# Mutating a minibinder against fungal Mob1/phocein

A single tyrosine stands among the leucines, valines and phenylalanines of the site considered here, a mostly helical surface of the fungal protein Mob1/phocein. Its intended partner is a 92-residue minibinder.

Target sequence: MLYGTVTEFCMPSECPIMSAGPRYEYLWEDGVKYKRPTKLPAPEYVDALMNWAQNLLDDEAIFPNKIGVPFPKNFRDTVKTIVRRLFRVYAHIYSNHFDHVCALGIEGHLNTSYRHFFLFVHEFDLVDRKELAPLDELNDAILAEDMKAPR

Starting binder: MSFQEALARVIRNIIKFFLFFLFLFFLALFFFFSPDGDDDGPESPDSDSPDYEDISAVLLEEFDEFIESEESAEFDRLYRELVEFRRRERRR

A model of the two together, with the target as the first chain:
Amino acid sequence: MLYGTVTEFCMPSECPIMSAGPRYEYLWEDGVKYKRPTKLPAPEYVDALMNWAQNLLDDEAIFPNKIGVPFPKNFRDTVKTIVRRLFRVYAHIYSNHFDHVCALGIEGHLNTSYRHFFLFVHEFDLVDRKELAPLDELNDAILAEDMKAPR
Amino acid sequence: MSFQEALARVIRNIIKFFLFFLFLFFLALFFFFSPDGDDDGPESPDSDSPDYEDISAVLLEEFDEFIESEESAEFDRLYRELVEFRRRERRR
Repeated sequence: MLYGTVTEFCMPSECPIMSAGPRYEYLWEDGVKYKRPTKLPAPEYVDALMNWAQNLLDDEAIFPNKIGVPFPKNFRDTVKTIVRRLFRVYAHIYSNHFDHVCALGIEGHLNTSYRHFFLFVHEFDLVDRKELAPLDELNDAILAEDMKAPR
Repeated sequence: MSFQEALARVIRNIIKFFLFFLFLFFLALFFFFSPDGDDDGPESPDSDSPDYEDISAVLLEEFDEFIESEESAEFDRLYRELVEFRRRERRR
């Protein structure tokens, strides 16, 4: 697949497993291509995550579009799994690629997007505190700034 | 509209917002740090040189417009509605 070779800027020698710094490594499992927890390089992990999440969001059995169709009993758990995995992508970028982000001049865009994401996750208690640990300092700063906001 | 229906629409839109952002973000990183296997510099008549740096600049402008757009304003509105709903549920 030509796409796989083109994504090597996040090189397997640099990102041989999806991670957020040296302390946090993430395994992928989707019950289809990856039936067991599997070490993936970061670019393959992100690709698998994007496809998996998009398929769930398009599944009307999970996210009904029609009035009166009930949600599955595990709807909240499904949402929590999606956002927990999305957090891992933010954590990877901040921990392993922030220099690349700054070189492109897009740190402001990243910070704005993550601020919205974290405040949403925090307000609705969607991700356990232990999972958020890789970005604890950033999270604390965001919460401190948000407490200054008007009521 | 039921609470479940409103919740699902908001959550889907919020998650799509973050997926779209992360997709564009990785695309920008890809174009900037990709090896230049196809050096398109040999055709000098194209002085515009719409190269990979121009694509990254377009993506950054799309990020700015997306963050400041009606979609971002819609996100803030839906977020406030959910917070107010949760607050009412907790004031029992």

Nothing here has been tested at the bench: all structures and effects on binding come from a model's predictions. Each trial mutates the template, meaning the best design so far, and is compared with it. Mutations are always in the binder and come in pairs, so their separate effects usually remain uncertain.

## Trial 1: F33M+F75M

Q: What happens when methionine replaces two phenylalanines, one in a loop and one in helix 3?

A: The rank hardly moves. Neither the starting design nor this variant has a reliable placement on the target, so there are no contacts to compare. The template stays.

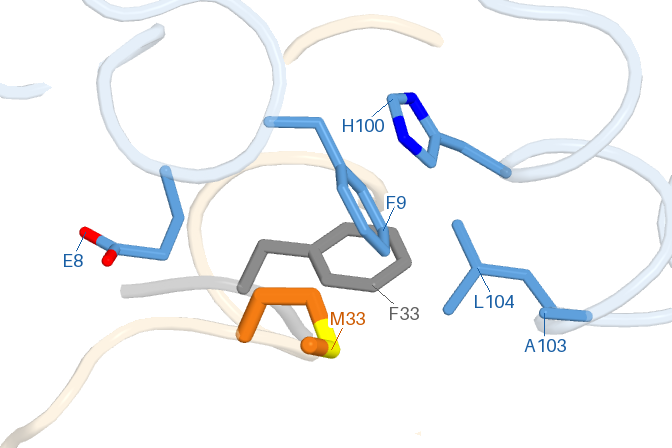
F33M near target F9, H100 and L104, with the old side chain gray, the new one orange and target residues blue. Dashes in these pictures mark polar contacts in a single prediction; the discussion ignores those that don't recur across predictions.

## Trial 2: Q4R+I67V

Q: How does the design fare with a positive charge early in helix 1 and a smaller side chain in helix 2?

A: It ranks about level with the template. The binder's position remains too uncertain to give either residue a role, and neither mutation is kept.

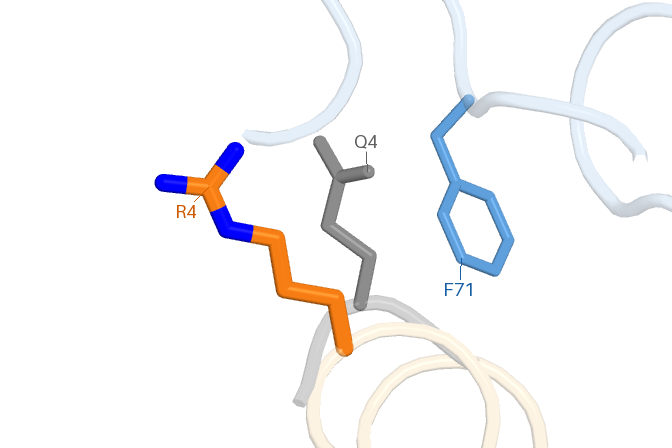
Q4R beside target F71.

## Trial 3: E5A+L82I

Q: What comes of removing an acid from helix 1 and swapping leucine for isoleucine in helix 3?

A: Predicted binding is essentially unchanged. Contacts do appear: binder A5 grazes target P64, N65 and K66, and binder I82 rests against target F124. They bring no advance in rank, so the template stands.

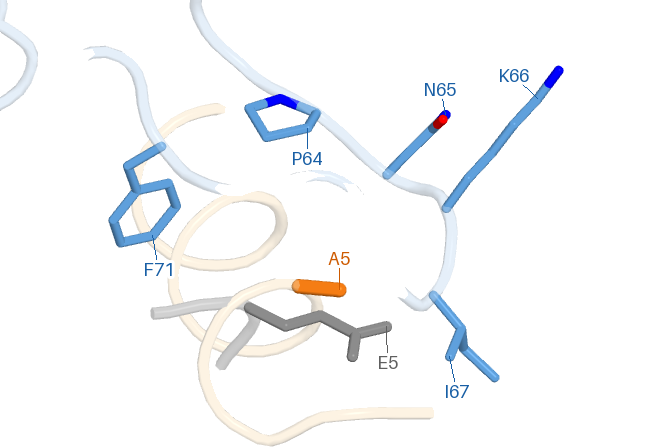
E5A near target P64, N65 and K66.

## Trial 4: D38E+F63L

Q: What follows from lengthening a loop acid and trading a helix 2 ring for leucine?

A: The design ranks higher. It has a credible pose, which the template lacked, with binder L63 against target H109 and binder E38 making no lasting contact. Leucine may fit there more easily than a rigid ring, though the loop mutation could also contribute. D38E+F63L becomes the template.

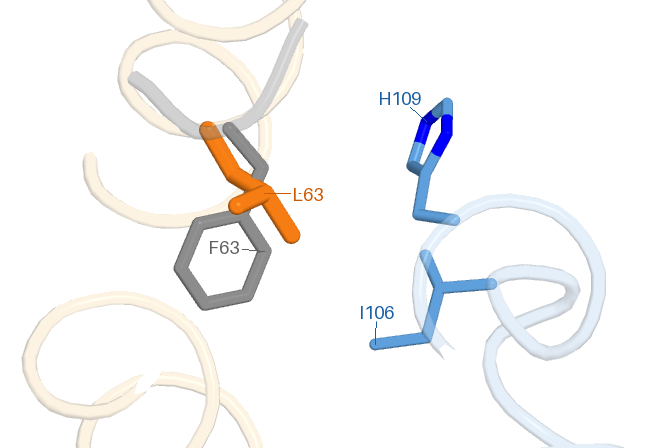
F63L near target I106 and H109, with the old binder laid onto the new pose.

## Trial 5: F23R+R90K

Q: How do arginine in place of a helix 1 ring and lysine in place of a helix 3 arginine affect the ranking?

A: They make little difference. Binder F23 touches target L2, Y3 and M50; R23 keeps only M50 but adds a hydrogen bond to its backbone. Binder K90 loses the salt bridge that R90 makes with target E123.

Elsewhere, binder F26 and F32 gain target C10 and F9, while binder K16 and F33 lose target D58 and L104. Gains and losses may cancel, and the template is unchanged.

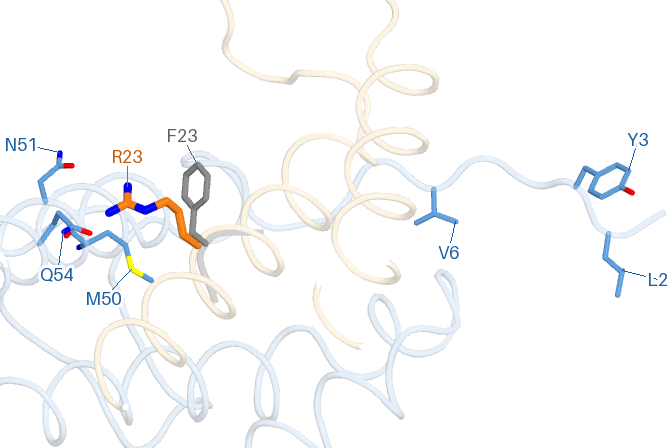
F23R near target L2, Y3 and M50.

## Trial 6: F21Y+L22I

Q: What results from adding a hydroxyl to one helix 1 residue and moving the branch point of its neighbor?

A: Predicted binding is far weaker, and the pose becomes unreliable. In the template, binder F21 lies against target H109 and S113, while binder L22 nestles against target L86, V89 and the site's tyrosine, Y90. Such a fit may leave little room for an extra hydroxyl or a different shape. The pair is dropped.

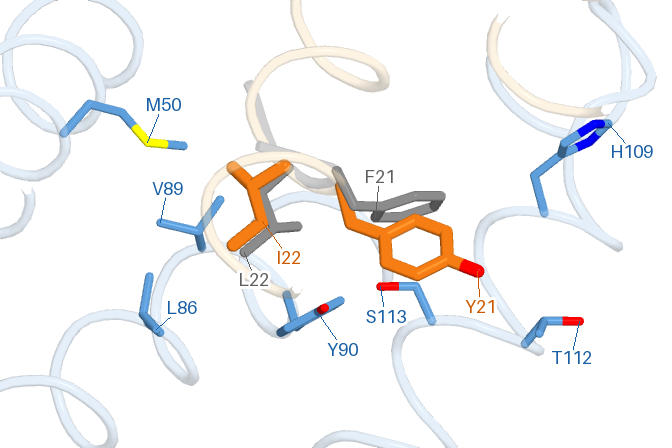
F21Y+L22I near target L86, V89, Y90, H109 and S113.

## Trial 7: L22Y+Y79L

Q: What if helix 1 gains a tyrosine while helix 3 gives one up?

A: The variant ranks much lower and has no dependable pose. Tyrosine may be too bulky for the space binder L22 fills by target L86, V89 and Y90. Binder Y79 also gives up the ring that meets target F120, so either mutation could be responsible. Neither carries forward.

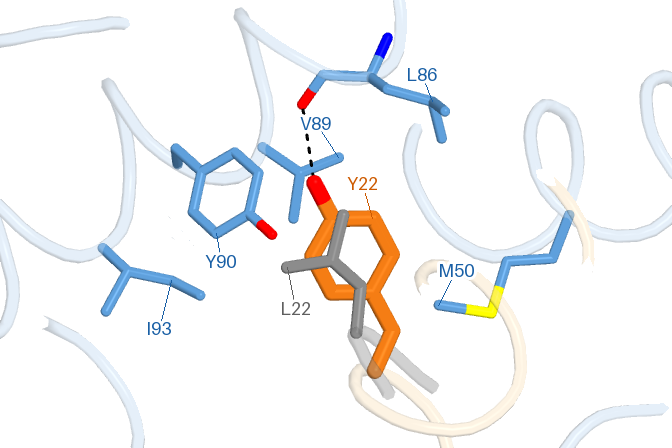
L22Y near target L86, V89 and Y90.

## Trial 8: F25W+L82M

Q: How does a larger ring in helix 1 fare alongside a methionine in helix 3?

A: The rank falls sharply, and the binder can no longer be placed with confidence. Binder F25 sits among target I93, V101, I106 and L110, a nonpolar pocket that tryptophan may overfill. Binder L82, which meets target F124, changes too, so crowding is only one possible cause. The template stays.

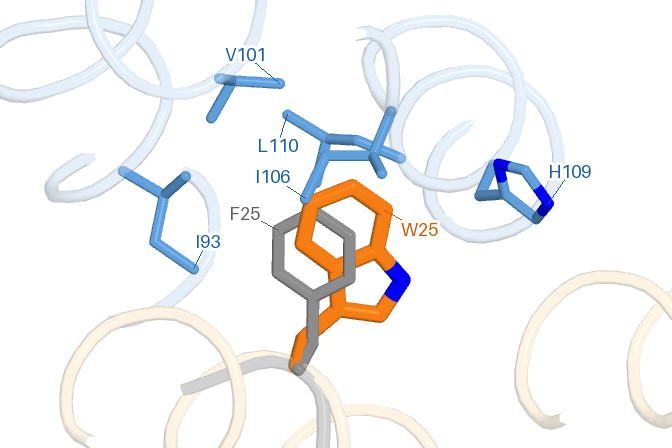
F25W among target I93, V101, I106 and L110.

## Trial 9: L22I+R80K

Q: What happens when isoleucine at position 22 is paired with an exchange of basic residues in helix 3?

A: Predicted binding is weaker. Binder I22 keeps target V89 and Y90 but trades L86 for M50. Binder F26 and Y79 pick up target C10 and L119, and binder E5 reaches target F71, while binder K16 and L19 lose target D58 and Q54.

Neither residue at binder position 80 steadily touches the target, making isoleucine's shape the likelier cause. The steeper fall in trial 6 suggests that F21Y carries a cost of its own. This pair is also set aside.

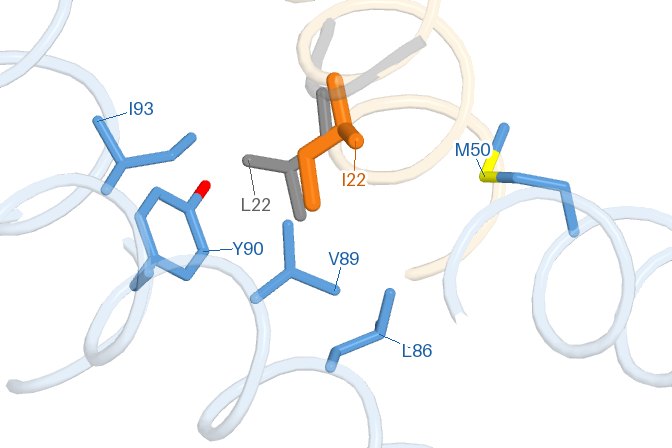
L22I near target M50, L86, V89 and Y90.

## Trial 10: R9L+A28L

Q: What do two new leucines in helix 1 do?

A: They leave predicted binding about where it was. Binder R9 only brushes target I67 and F71, and L9 only I67. Binder A28 skims target L104, whereas L28 presses against target I106. Meanwhile, binder L60 loses that same I106 and binder L29 loses target V101, so the added bulk may just redistribute the packing. The template is retained.

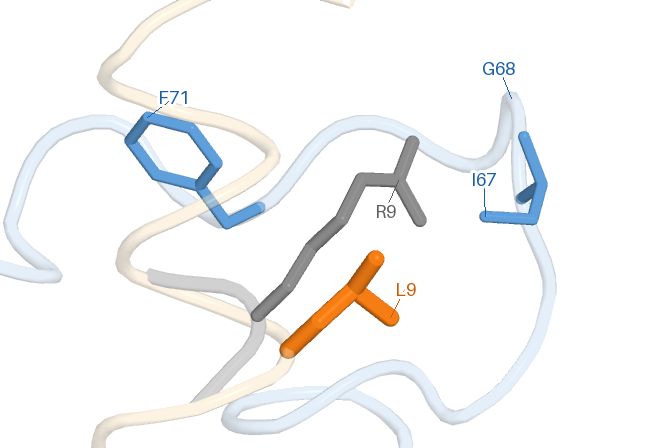
R9L near target I67 and F71.

## Trial 11: R12D+F23L

Q: What is the effect of reversing one charge in helix 1 and replacing one of its rings with leucine?

A: This design ranks far lower, with no trustworthy pose. Binder R12 hydrogen-bonds to the backbone of target L57 and lies against target F63. Aspartate is shorter, cannot donate that bond, and would bring negative charge near target D58.

Binder F23 loses the ring that meets target L2, Y3 and M50, but trial 5 tolerates arginine there, so R12D is the stronger suspect. Both mutations are discarded.

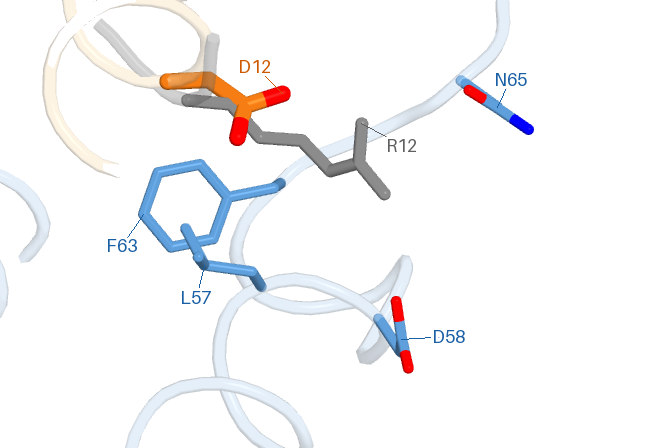
R12D near target L57, D58 and F63.

## Trial 12: Y79V+R86Q

Q: How does helix 3 fare with a tyrosine cut down to valine and an arginine made neutral?

A: Predicted binding weakens, and the pose is uncertain. In the template, binder Y79 touches target F120. Binder R86 lies along target E123 and F124, forming a salt bridge with E123 and a hydrogen bond to its backbone. Glutamine cannot supply the charge and valine has less reach, so both may matter. The template stays.

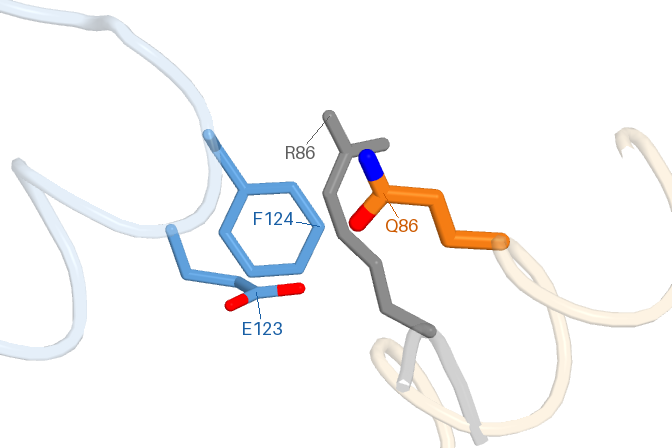
R86Q near target E123 and F124.

## Trial 13: I15M+L22V

Q: What comes of one longer and one shorter nonpolar side chain in helix 1?

A: The result ranks lower and lacks a reliable pose. Binder I15 fits against target L57, I82 and V83, where flexible methionine may settle less well. Valine may underfill the place of binder L22 by target L86, V89 and Y90; like isoleucine, it also branches close to the backbone. Neither is kept.

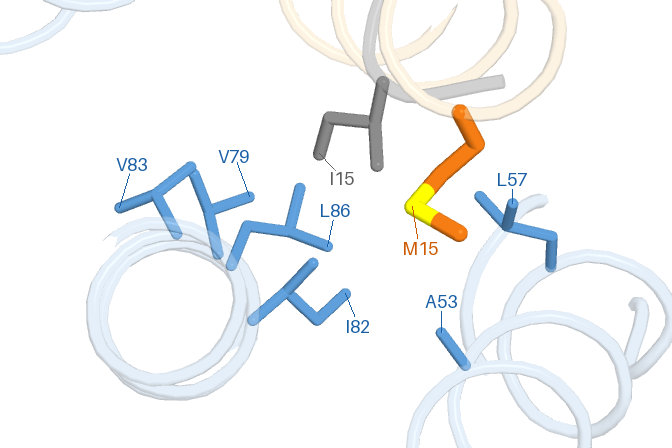
I15M near target L57, I82 and V83.

## Trial 14: R9H+V83M

Q: What follows when histidine replaces a helix 1 arginine and methionine replaces a helix 3 valine?

A: Predicted binding is much stronger. Binder V83 only just reaches target E123, whereas M83 stretches across target L119, F120 and E123. Binder H9 makes no steady contact, giving up R9's light touch on target I67 and F71. Elsewhere, binder Q4 gains target F71, while binder I15 and Y79 lose target I82 and F120.

Methionine's longer reach over a largely nonpolar patch is a plausible explanation, although no variant isolates it. R9H+V83M joins the template.

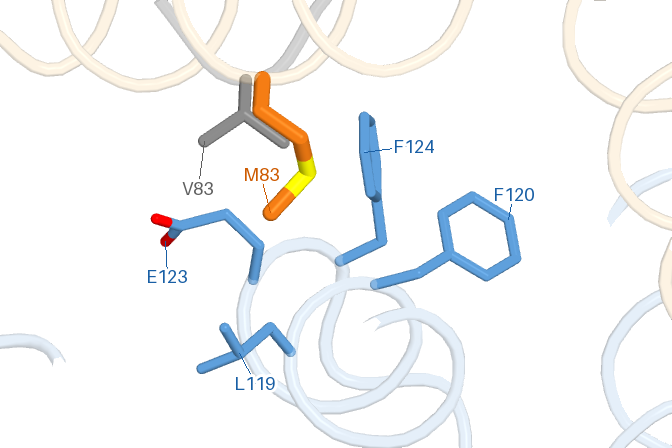
V83M near target L119, F120 and E123.

## Trial 15: L19K+F25V

Q: What happens when helix 1 takes a lysine for a leucine and a valine for a phenylalanine?

A: The rank drops steeply, and the pose shifts. Binder L19 covers target M50, A53 and Q54; K19 keeps M50 and hydrogen-bonds to Q54 but loses A53. Binder V25 merely grazes target I93 and I106, leaving F25's pocket largely unfilled.

Binder R12 loses its bonds to target L57 and D58, and binder I15 leaves target V83. New contacts with target F71, F75 and F124 apparently fail to compensate. The pair is dropped.

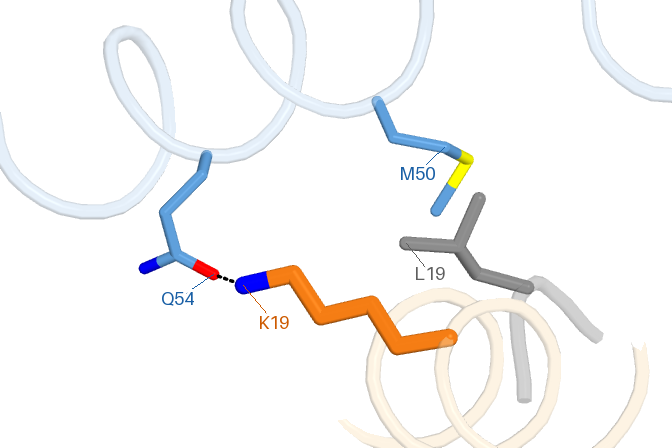
L19K near target M50 and Q54, with the old binder laid onto the new pose.

## Trial 16: A8R+F33A

Q: How does the design respond when a helix 1 alanine becomes arginine and a loop phenylalanine becomes alanine?

A: It ranks higher. Binder R8, like A8, lies against target F71 and F75, and its long, positively charged side chain may suit those rings. Binder F33 touches target E8, H100 and L104, whereas A33 only brushes target V6.

Binder F30 and F32 gain target M11 and H100, perhaps using the freed space, while binder Q4 and I14 lose target F71 and F120. The contacts do not settle which mutation helps. Both enter the template.

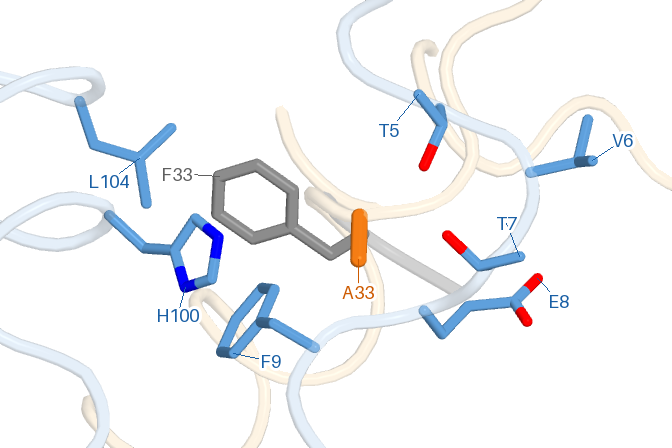
F33A near target V6, E8, H100 and L104.

## The resulting design

The best design comes from trial 16 and carries A8R+R9H+F33A+D38E+F63L+V83M. It ranks far higher than the start, and its interface is predicted with confidence.

Final binder: MSFQEALRHVIRNIIKFFLFFLFLFFLALFFFASPDGEDDGPESPDSDSPDYEDISAVLLEELDEFIESEESAEFDRLYRELMEFRRRERRR

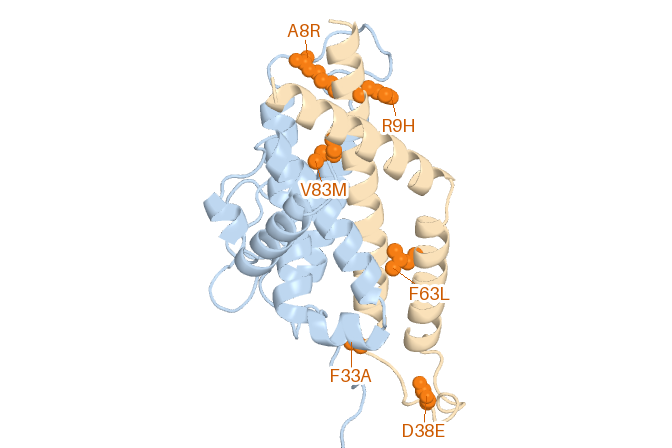
The whole final complex, with the target pale blue, the binder pale orange and side chains that differ from the start as orange spheres.

## What this target wants

The predictions favor a long nonpolar face on binder helix 1, with closely matched shapes. Its center has leucine at 22 against target L86, V89 and Y90, and phenylalanine at 25 among target I93, V101, I106 and L110. Every variant altering either ranks lower, as do those altering binder I15, L19 or F21, though always alongside a second mutation. Binder I11, F18, F26, L29, F30 and F32 extend this face but are never mutated.

Around it, the favored design places basic residues opposite acids: binder R12 and K16 by target D58, and binder R86 and R90 by target E123. Of these, R12 and R86 look the most important. Binder R8 lies against target F71 and F75. Helix 2 offers leucine at 63 to target I106, while helix 3 covers target H116, L119, F120 and F124 with Y79, L82 and a long, flexible side chain at 83.

The predictions argue against resizing or rebranching binder positions 22 and 25, putting an acid at 12, or stripping the ring from 79 and the charge from 86. Binder positions 9, 23, 33 and 90 appear more forgiving.